# Mutations at a nanobody interface with ParE

The binder covers a largely hydrophobic surface of the Hyphomicrobiales plasmid stabilization system protein ParE, where an N-terminal strand meets helices and charged side chains lie at the margins. The binder is a 117-residue nanobody, numbered sequentially along its chain.

Target sequence: MRVVFTAAALDDLDRILDHIAENFPTVAEPFRTRLTAVLARIGEWPQSAQHVADDPGVRLAPLIRYPYNVFYRVTADAVEILHIHHVARE

Starting binder sequence: QVQLVESGGGLVQPGGSLRLSCAASRSLSDFVEVGWYRQAPGKERESVASHNRFVPTYYADSVKGRFTISRDNAKNTVYLQMNSLKPEDTAVYYCTTQDRKTGAFSWGQGTQVTVSS

Structure prediction before any mutation:
Amino acid sequence: MRVVFTAAALDDLDRILDHIAENFPTVAEPFRTRLTAVLARIGEWPQSAQHVADDPGVRLAPLIRYPYNVFYRVTADAVEILHIHHVARE
Amino acid sequence: QVQLVESGGGLVQPGGSLRLSCAASRSLSDFVEVGWYRQAPGKERESVASHNRFVPTYYADSVKGRFTISRDNAKNTVYLQMNSLKPEDTAVYYCTTQDRKTGAFSWGQGTQVTVSS
């Protein structure tokens, strides 16, 4: 399935990538590689992640090696990335 | 705003090749995604190929192995190389971009591709 970003998710990514570049520059490439792998898996298996408890239309996929969660929904023709949040922000 | 100008469409025989071009009025680095959609008569518009900064290059199953998206950042141009063309590839092809900052999608006017004997 095609993976698309909302404006909010793009803003989240800009903040995260700026933070990493500024504070952990050697992590930038491995982080991007992991993010790409997680997003590719979401596109291939959009129904595999658990629903968010209070919003059953929204699914959560953790990055695992990094402290971030990807929030997404499945539409008729795409997977829509809604937010990417640090796990402590919940 | 961005202006997108498609070219390279036309009439081709089955098994032939075409290369579509899309010239953007801004640097391609301004976009999180560049891509191609198509709409055949009587069908819904579908994504054909897309290049995104954060996800693997996407191809529709119907075009995998035959179509290739590429870009030339110096010329602000996106390409779609279409090989082994079939009558079912007949459609209007649209160049699309998504702005990295705003998330806004922009579309070209489209270029007609017709594959027939």

Every structure and outcome here is computed, and none is measured. Each candidate adds one mutation to the incumbent, the best design so far, and only improvements are carried forward.

## The N-terminal segment and its neighbours

The first candidate has tryptophan in place of Phe105, a binder CDR3 residue that grazes target Arg2. Its predicted binding outperforms that of the starting design, making it the incumbent. Trp105 also only grazes Arg2, while binder Ser47 gains a hydrogen bond to that arginine, so the benefit may be indirect.

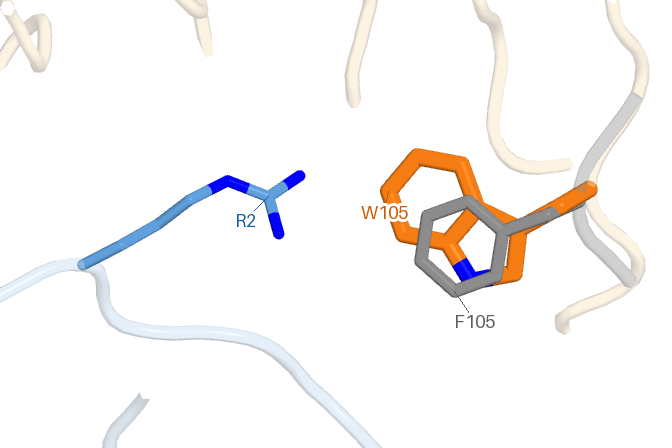
Tryptophan (orange) replaces binder Phe105 (gray) near target Arg2 (blue). Throughout, dashed lines are the polar contacts of just the one model drawn; a bond that most other predictions lack is treated as absent in the text.

Proline in place of Val55 alters a binder CDR2 residue that rests against target Val3 and Leu39. The computed verdict is much worse binding. No reliable arrangement of the complex emerges; proline may constrain the backbone in a way this loop cannot accommodate.

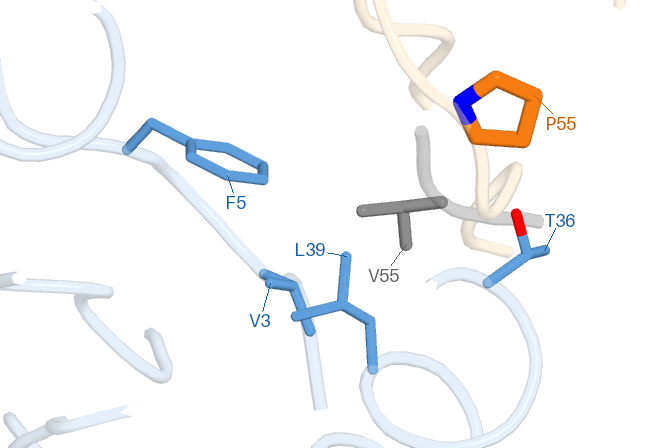
Proline replaces binder Val55, with target Val3, Phe5, Thr36 and Leu39.

Glycine in place of binder Val55 removes the side chain that meets target Val3 and Leu39. With this mutation, modelled binding appears diminished. Gly55 only brushes target Thr36 and Leu39, and the Ser47 hydrogen bond disappears. New packing by binder Asn52, Phe54 and Pro56 apparently cannot offset the missing side chain or the added flexibility.

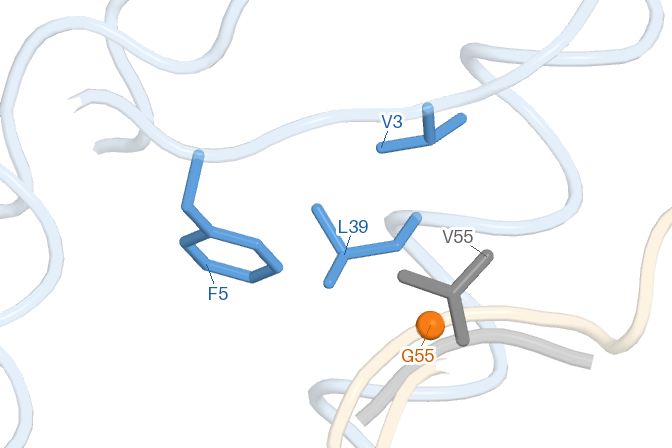
Glycine replaces binder Val55, with target Val3, Phe5 and Leu39.

Glutamate in place of binder Val55 brings a charge to the same contact with target Val3 and Leu39. It is predicted to be highly detrimental to binding. The binder cannot be placed with confidence, plausibly because burying a carboxylate among hydrocarbon side chains is costly.

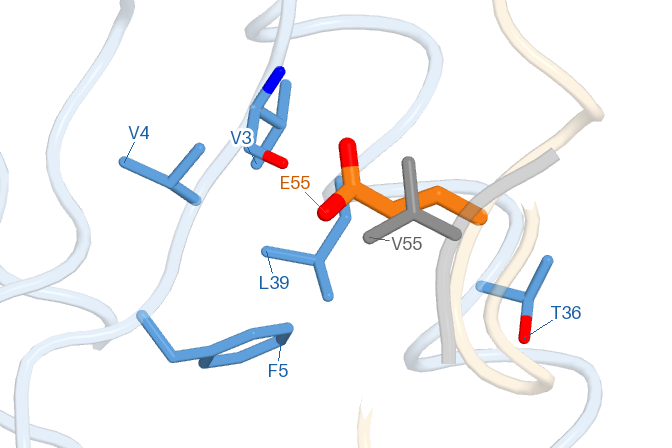
Glutamate replaces binder Val55, overlaid on the incumbent's structure, with target Val3, Phe5 and Leu39.

Phenylalanine in place of Tyr58 removes the hydroxyl from a binder CDR2 ring lying against target Met1 and Arg2. This candidate is expected to bind about as well as the incumbent. Phe58 keeps the Arg2 contact, suggesting that the hydroxyl and the lost Met1 contact contribute little.

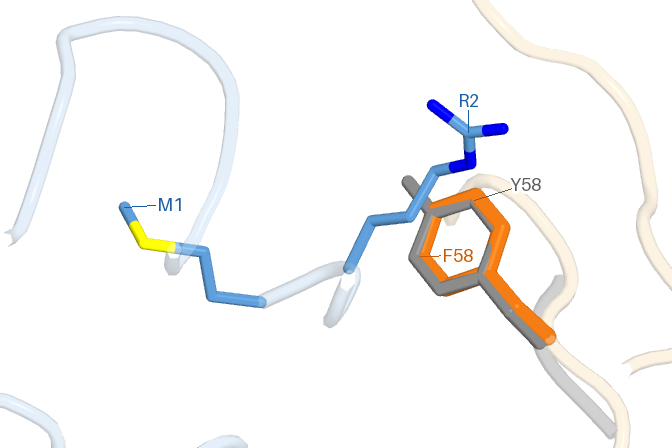
Phenylalanine replaces binder Tyr58, with target Met1 and Arg2.

Phenylalanine in place of binder Val55 puts an aromatic ring where valine meets target Val3 and Leu39. The prediction is that it sharply reduces binding. The complex has no dependable model, but the ring is probably too large for the site, despite being hydrophobic.

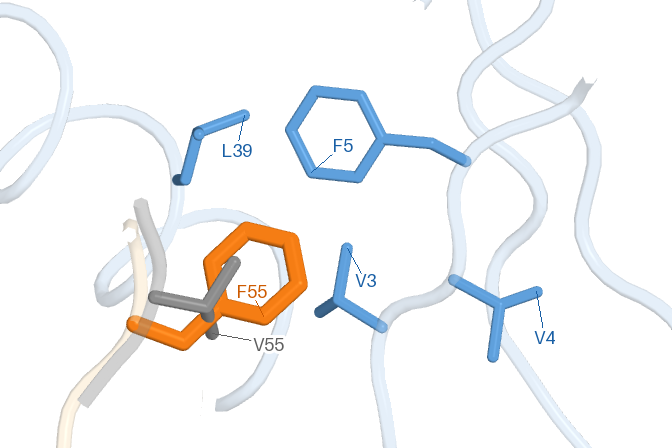
Phenylalanine replaces binder Val55, with target Val3, Val4, Phe5 and Leu39.

Asparagine in place of binder Trp105 exchanges the ring that skims target Arg2 for a small polar group. In predicted binding, this candidate underperforms the incumbent. Asn105 makes no consistent target contact, and binder Ser47 loses its hydrogen bond to Arg2. A large ring may help organize this edge of the interface.

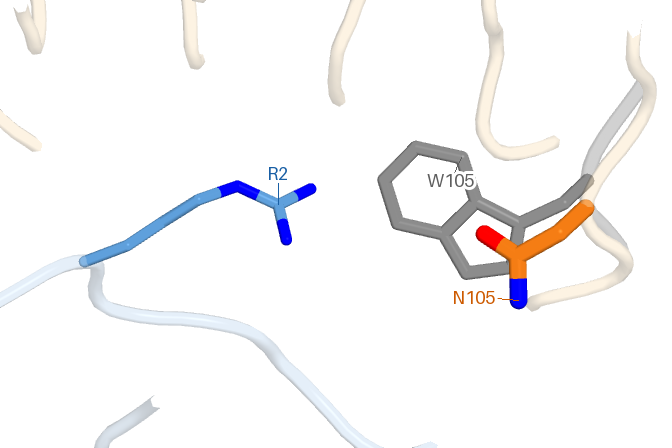
Asparagine replaces binder Trp105, with target Arg2.

Alanine in place of binder Val55 shortens the side chain touching target Val3 and Leu39. The computed verdict is steady binding, so valine stays. Ala55 retains the Val3 contact, and binder Asn52 gains one with target Phe5, suggesting that a small nonpolar side chain suffices. The Ser47 hydrogen bond is lost here too, so that bond alone does not explain the earlier outcomes.

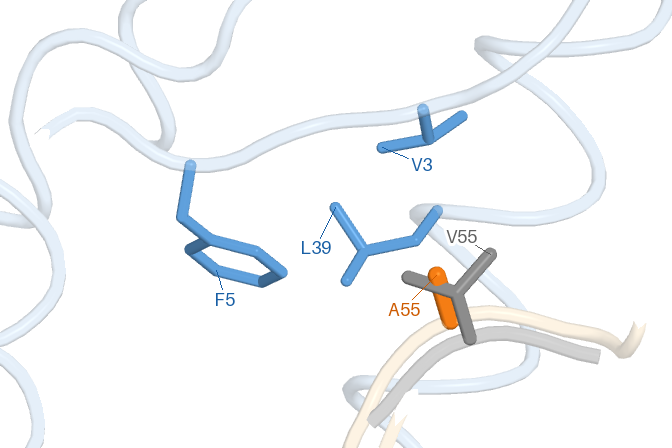
Alanine replaces binder Val55, with target Val3, Phe5 and Leu39.

## The helix bearing Leu10 and Asp14

Leucine in place of Arg100 removes a charge from the binder's CDR3. This arginine forms a salt bridge with target Asp14 in the starting design, but in the incumbent it only brushes target Leu10. With leucine present, modelled binding appears unaffected. Leu100 touches Leu10 just as lightly, so one marginal contact seems to replace another.

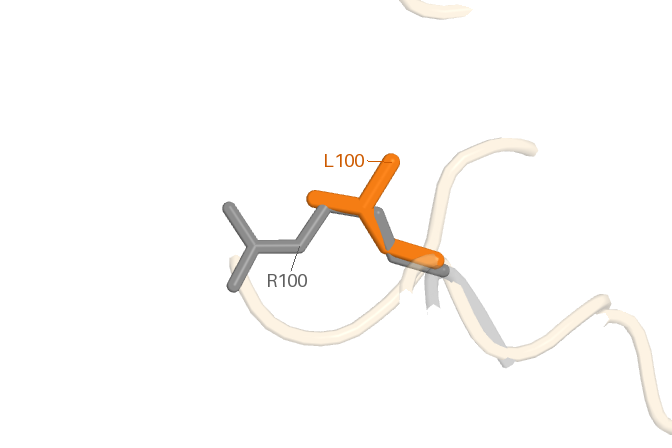
Leucine replaces binder Arg100, with no target residue near enough to draw.

Phenylalanine in place of binder Arg100 brings a flat ring to that same light contact with target Leu10. It is predicted to benefit binding, and this candidate, which retains Trp105, becomes the incumbent. Phe100 lies against target Leu10 and Asp14, while binder Val32, Phe54 and Gln98 gain packing against target Phe5, Leu35 and Leu10, respectively. The broad ring probably covers helix surface that neither arginine nor leucine engages well, helping its neighbours settle.

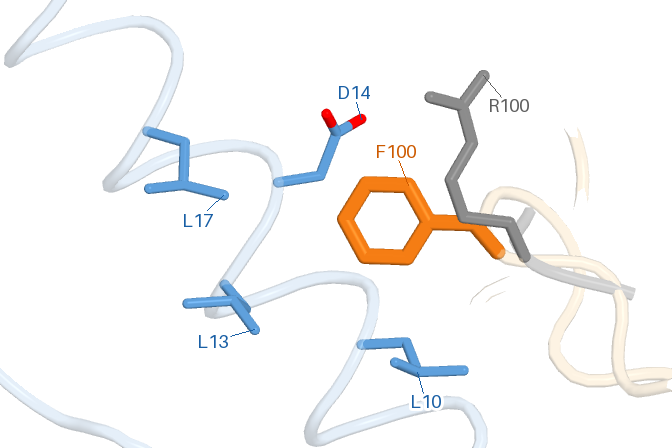
Phenylalanine replaces binder Arg100, with target Leu10, Leu13, Asp14 and Leu17.

## The target's flanking arginines

Aspartate in place of Glu33 shortens the binder CDR1 side chain that forms a salt bridge with target Arg2. The candidate is expected to be as good a binder as the incumbent. Asp33 keeps the bridge, and binder Ser50 gains a hydrogen bond to Arg2 as Ser47 loses its packing there. Charge seems to matter more than exact length.

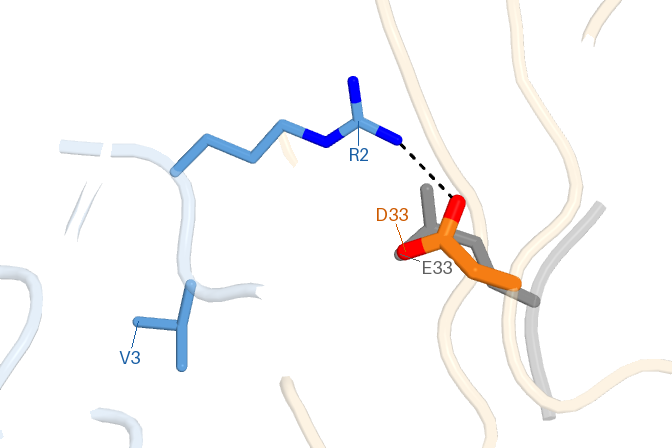
Aspartate replaces binder Glu33, with target Arg2 and Val3.

Leucine in place of Arg53 removes a binder CDR2 positive charge in glancing contact with target Arg32. The prediction is essentially no change in binding. Leu53 is equally peripheral, which suggests that any repulsion between the arginines is weak.

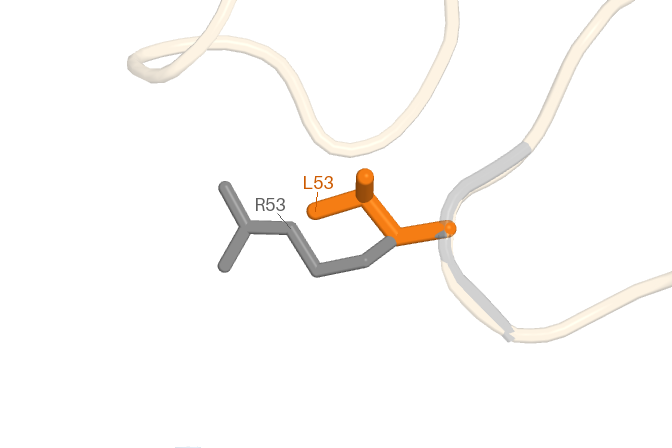
Leucine replaces binder Arg53, with no target residue within drawing range.

## The hydrophobic face and its rim

Methionine in place of Val32 lengthens a binder CDR1 side chain seated against target Phe5 and Leu10. Its predicted binding falls far below the incumbent's. Met32 keeps both partners, but binder Phe54 and Val55 lose their packing against Phe5, as does Phe100 against Leu10. The longer chain likely props its neighbours away from the target.

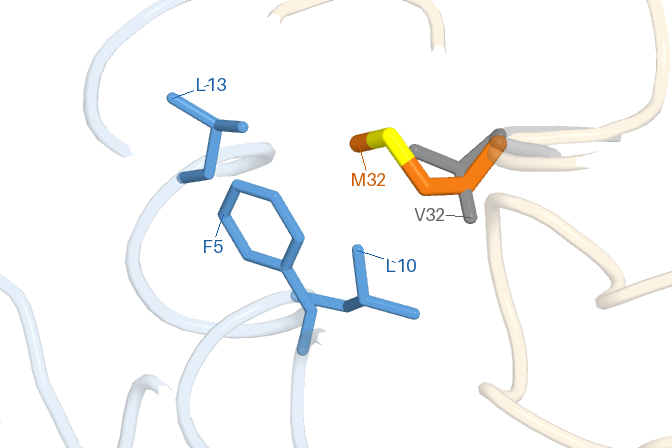
Methionine replaces binder Val32, with target Phe5, Leu10 and Leu13.

Isoleucine in place of Gln98 changes a binder CDR3 residue that hydrogen-bonds to the backbone of target Phe5 and leans on Leu10. The computed verdict is greatly worsened binding. No trustworthy bound arrangement is found. Isoleucine's side chain cannot make that hydrogen bond, which may be important for aligning the binder with the strand.

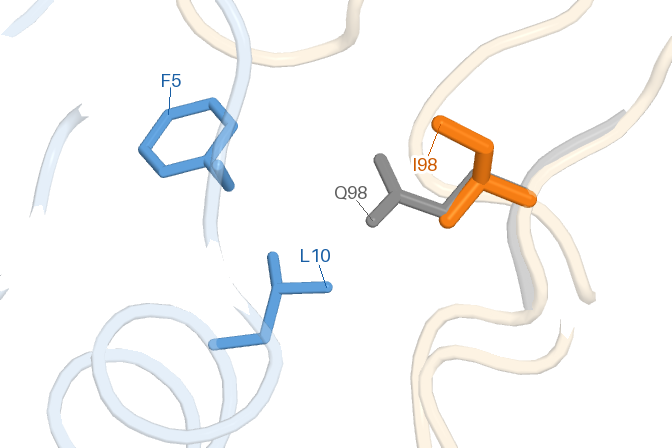
Isoleucine replaces binder Gln98, overlaid on the incumbent's structure, with target Phe5 and Leu10.

Arginine in place of binder Trp105 substitutes a flexible, charged chain for the ring grazing target Arg2. In its presence, modelled binding appears diminished. Arg105 sits close to the like charge of Arg2, the Ser47 hydrogen bond is lost, and binder Lys101 no longer packs against target Asp14. Repulsion may contribute, although the asparagine result suggests that losing the ring is itself costly.

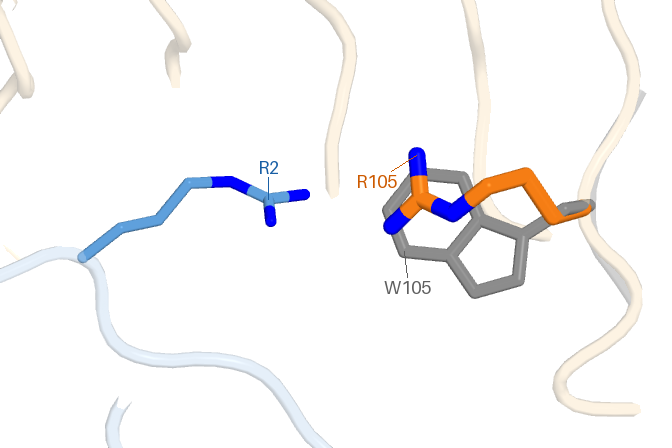
Arginine replaces binder Trp105, with target Arg2.

Tyrosine in place of Phe54 adds a hydroxyl to a binder CDR2 residue that nestles among target Phe5, Leu13, Leu17, Arg32 and Leu35 and makes a backbone hydrogen bond to Thr36. The mutation is predicted to be severely detrimental to binding. Tyr54 keeps the hydrogen bond but loses Arg32 and Leu35. Binder Val32 also loses its packing against Phe5, as do Gln98 and Phe100 against target Leu10. The largely nonpolar pocket probably offers the hydroxyl neither room nor a partner.

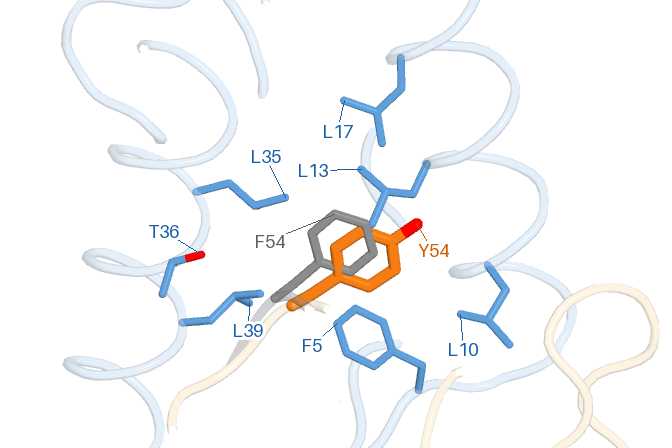
Tyrosine replaces binder Phe54, with target Phe5, Leu13, Leu17, Leu35 and Thr36.

Phenylalanine in place of binder Val32 introduces a ring at the contact with target Phe5 and Leu10. This candidate is expected to be a far worse binder than the incumbent. Phe32 preserves those contacts, but binder Phe54 loses its packing against target Phe5 and Leu17, and the Ser47 hydrogen bond disappears. As with methionine, extra bulk seems to unseat Phe54.

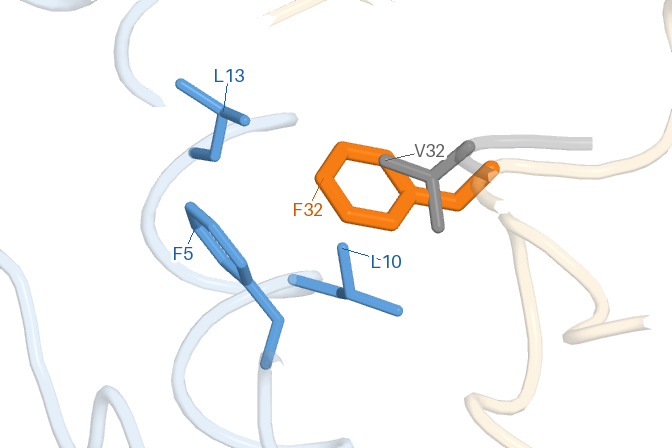
Phenylalanine replaces binder Val32, with target Phe5, Leu10 and Leu13.

## The whole interface

The best design carries tryptophan in place of Phe105 and phenylalanine in place of Arg100. It is predicted to bind far better than the starting nanobody, and its interface is modelled with confidence.

Final binder sequence: QVQLVESGGGLVQPGGSLRLSCAASRSLSDFVEVGWYRQAPGKERESVASHNRFVPTYYADSVKGRFTISRDNAKNTVYLQMNSLKPEDTAVYYCTTQDFKTGAWSWGQGTQVTVSS

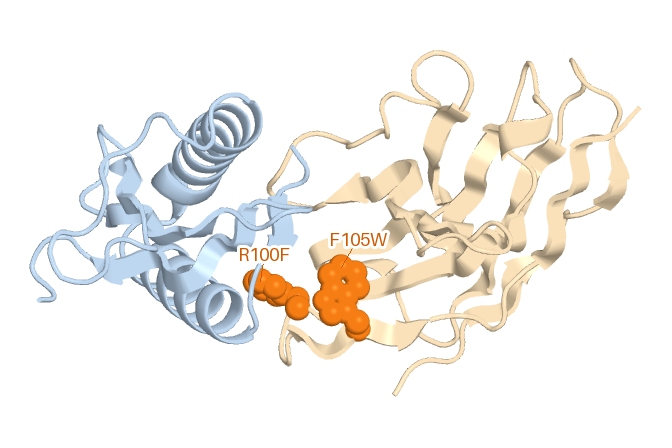
The final complex shows the target in pale blue and the binder in pale orange, with Phe100 and Trp105 as orange spheres.

The predictions favor a binder that fits ParE's hydrophobic face closely, with phenylalanine at binder position 54 and compact nonpolar side chains nearby: valine at 32, and valine or alanine at 55. Large rings are favored toward the rim, where Phe100 covers target Leu10 and Asp14 and Trp105 lies near target Arg2.

The favored polar contacts run from binder Gln98 to the backbone of target Phe5, and from either acidic residue at 33 to target Arg2. The best design also keeps hydrogen bonds from binder Tyr37 and Ser47 to Arg2 and a salt bridge from Lys101 to Asp14, though no candidate mutates these binder residues. Positions 53 and 58 tolerate the changes tried.

The predictions disfavor extra bulk at binder position 32, a hydroxyl at 54, isoleucine at 98, asparagine or arginine at 105, and proline, glycine, glutamate or phenylalanine at 55.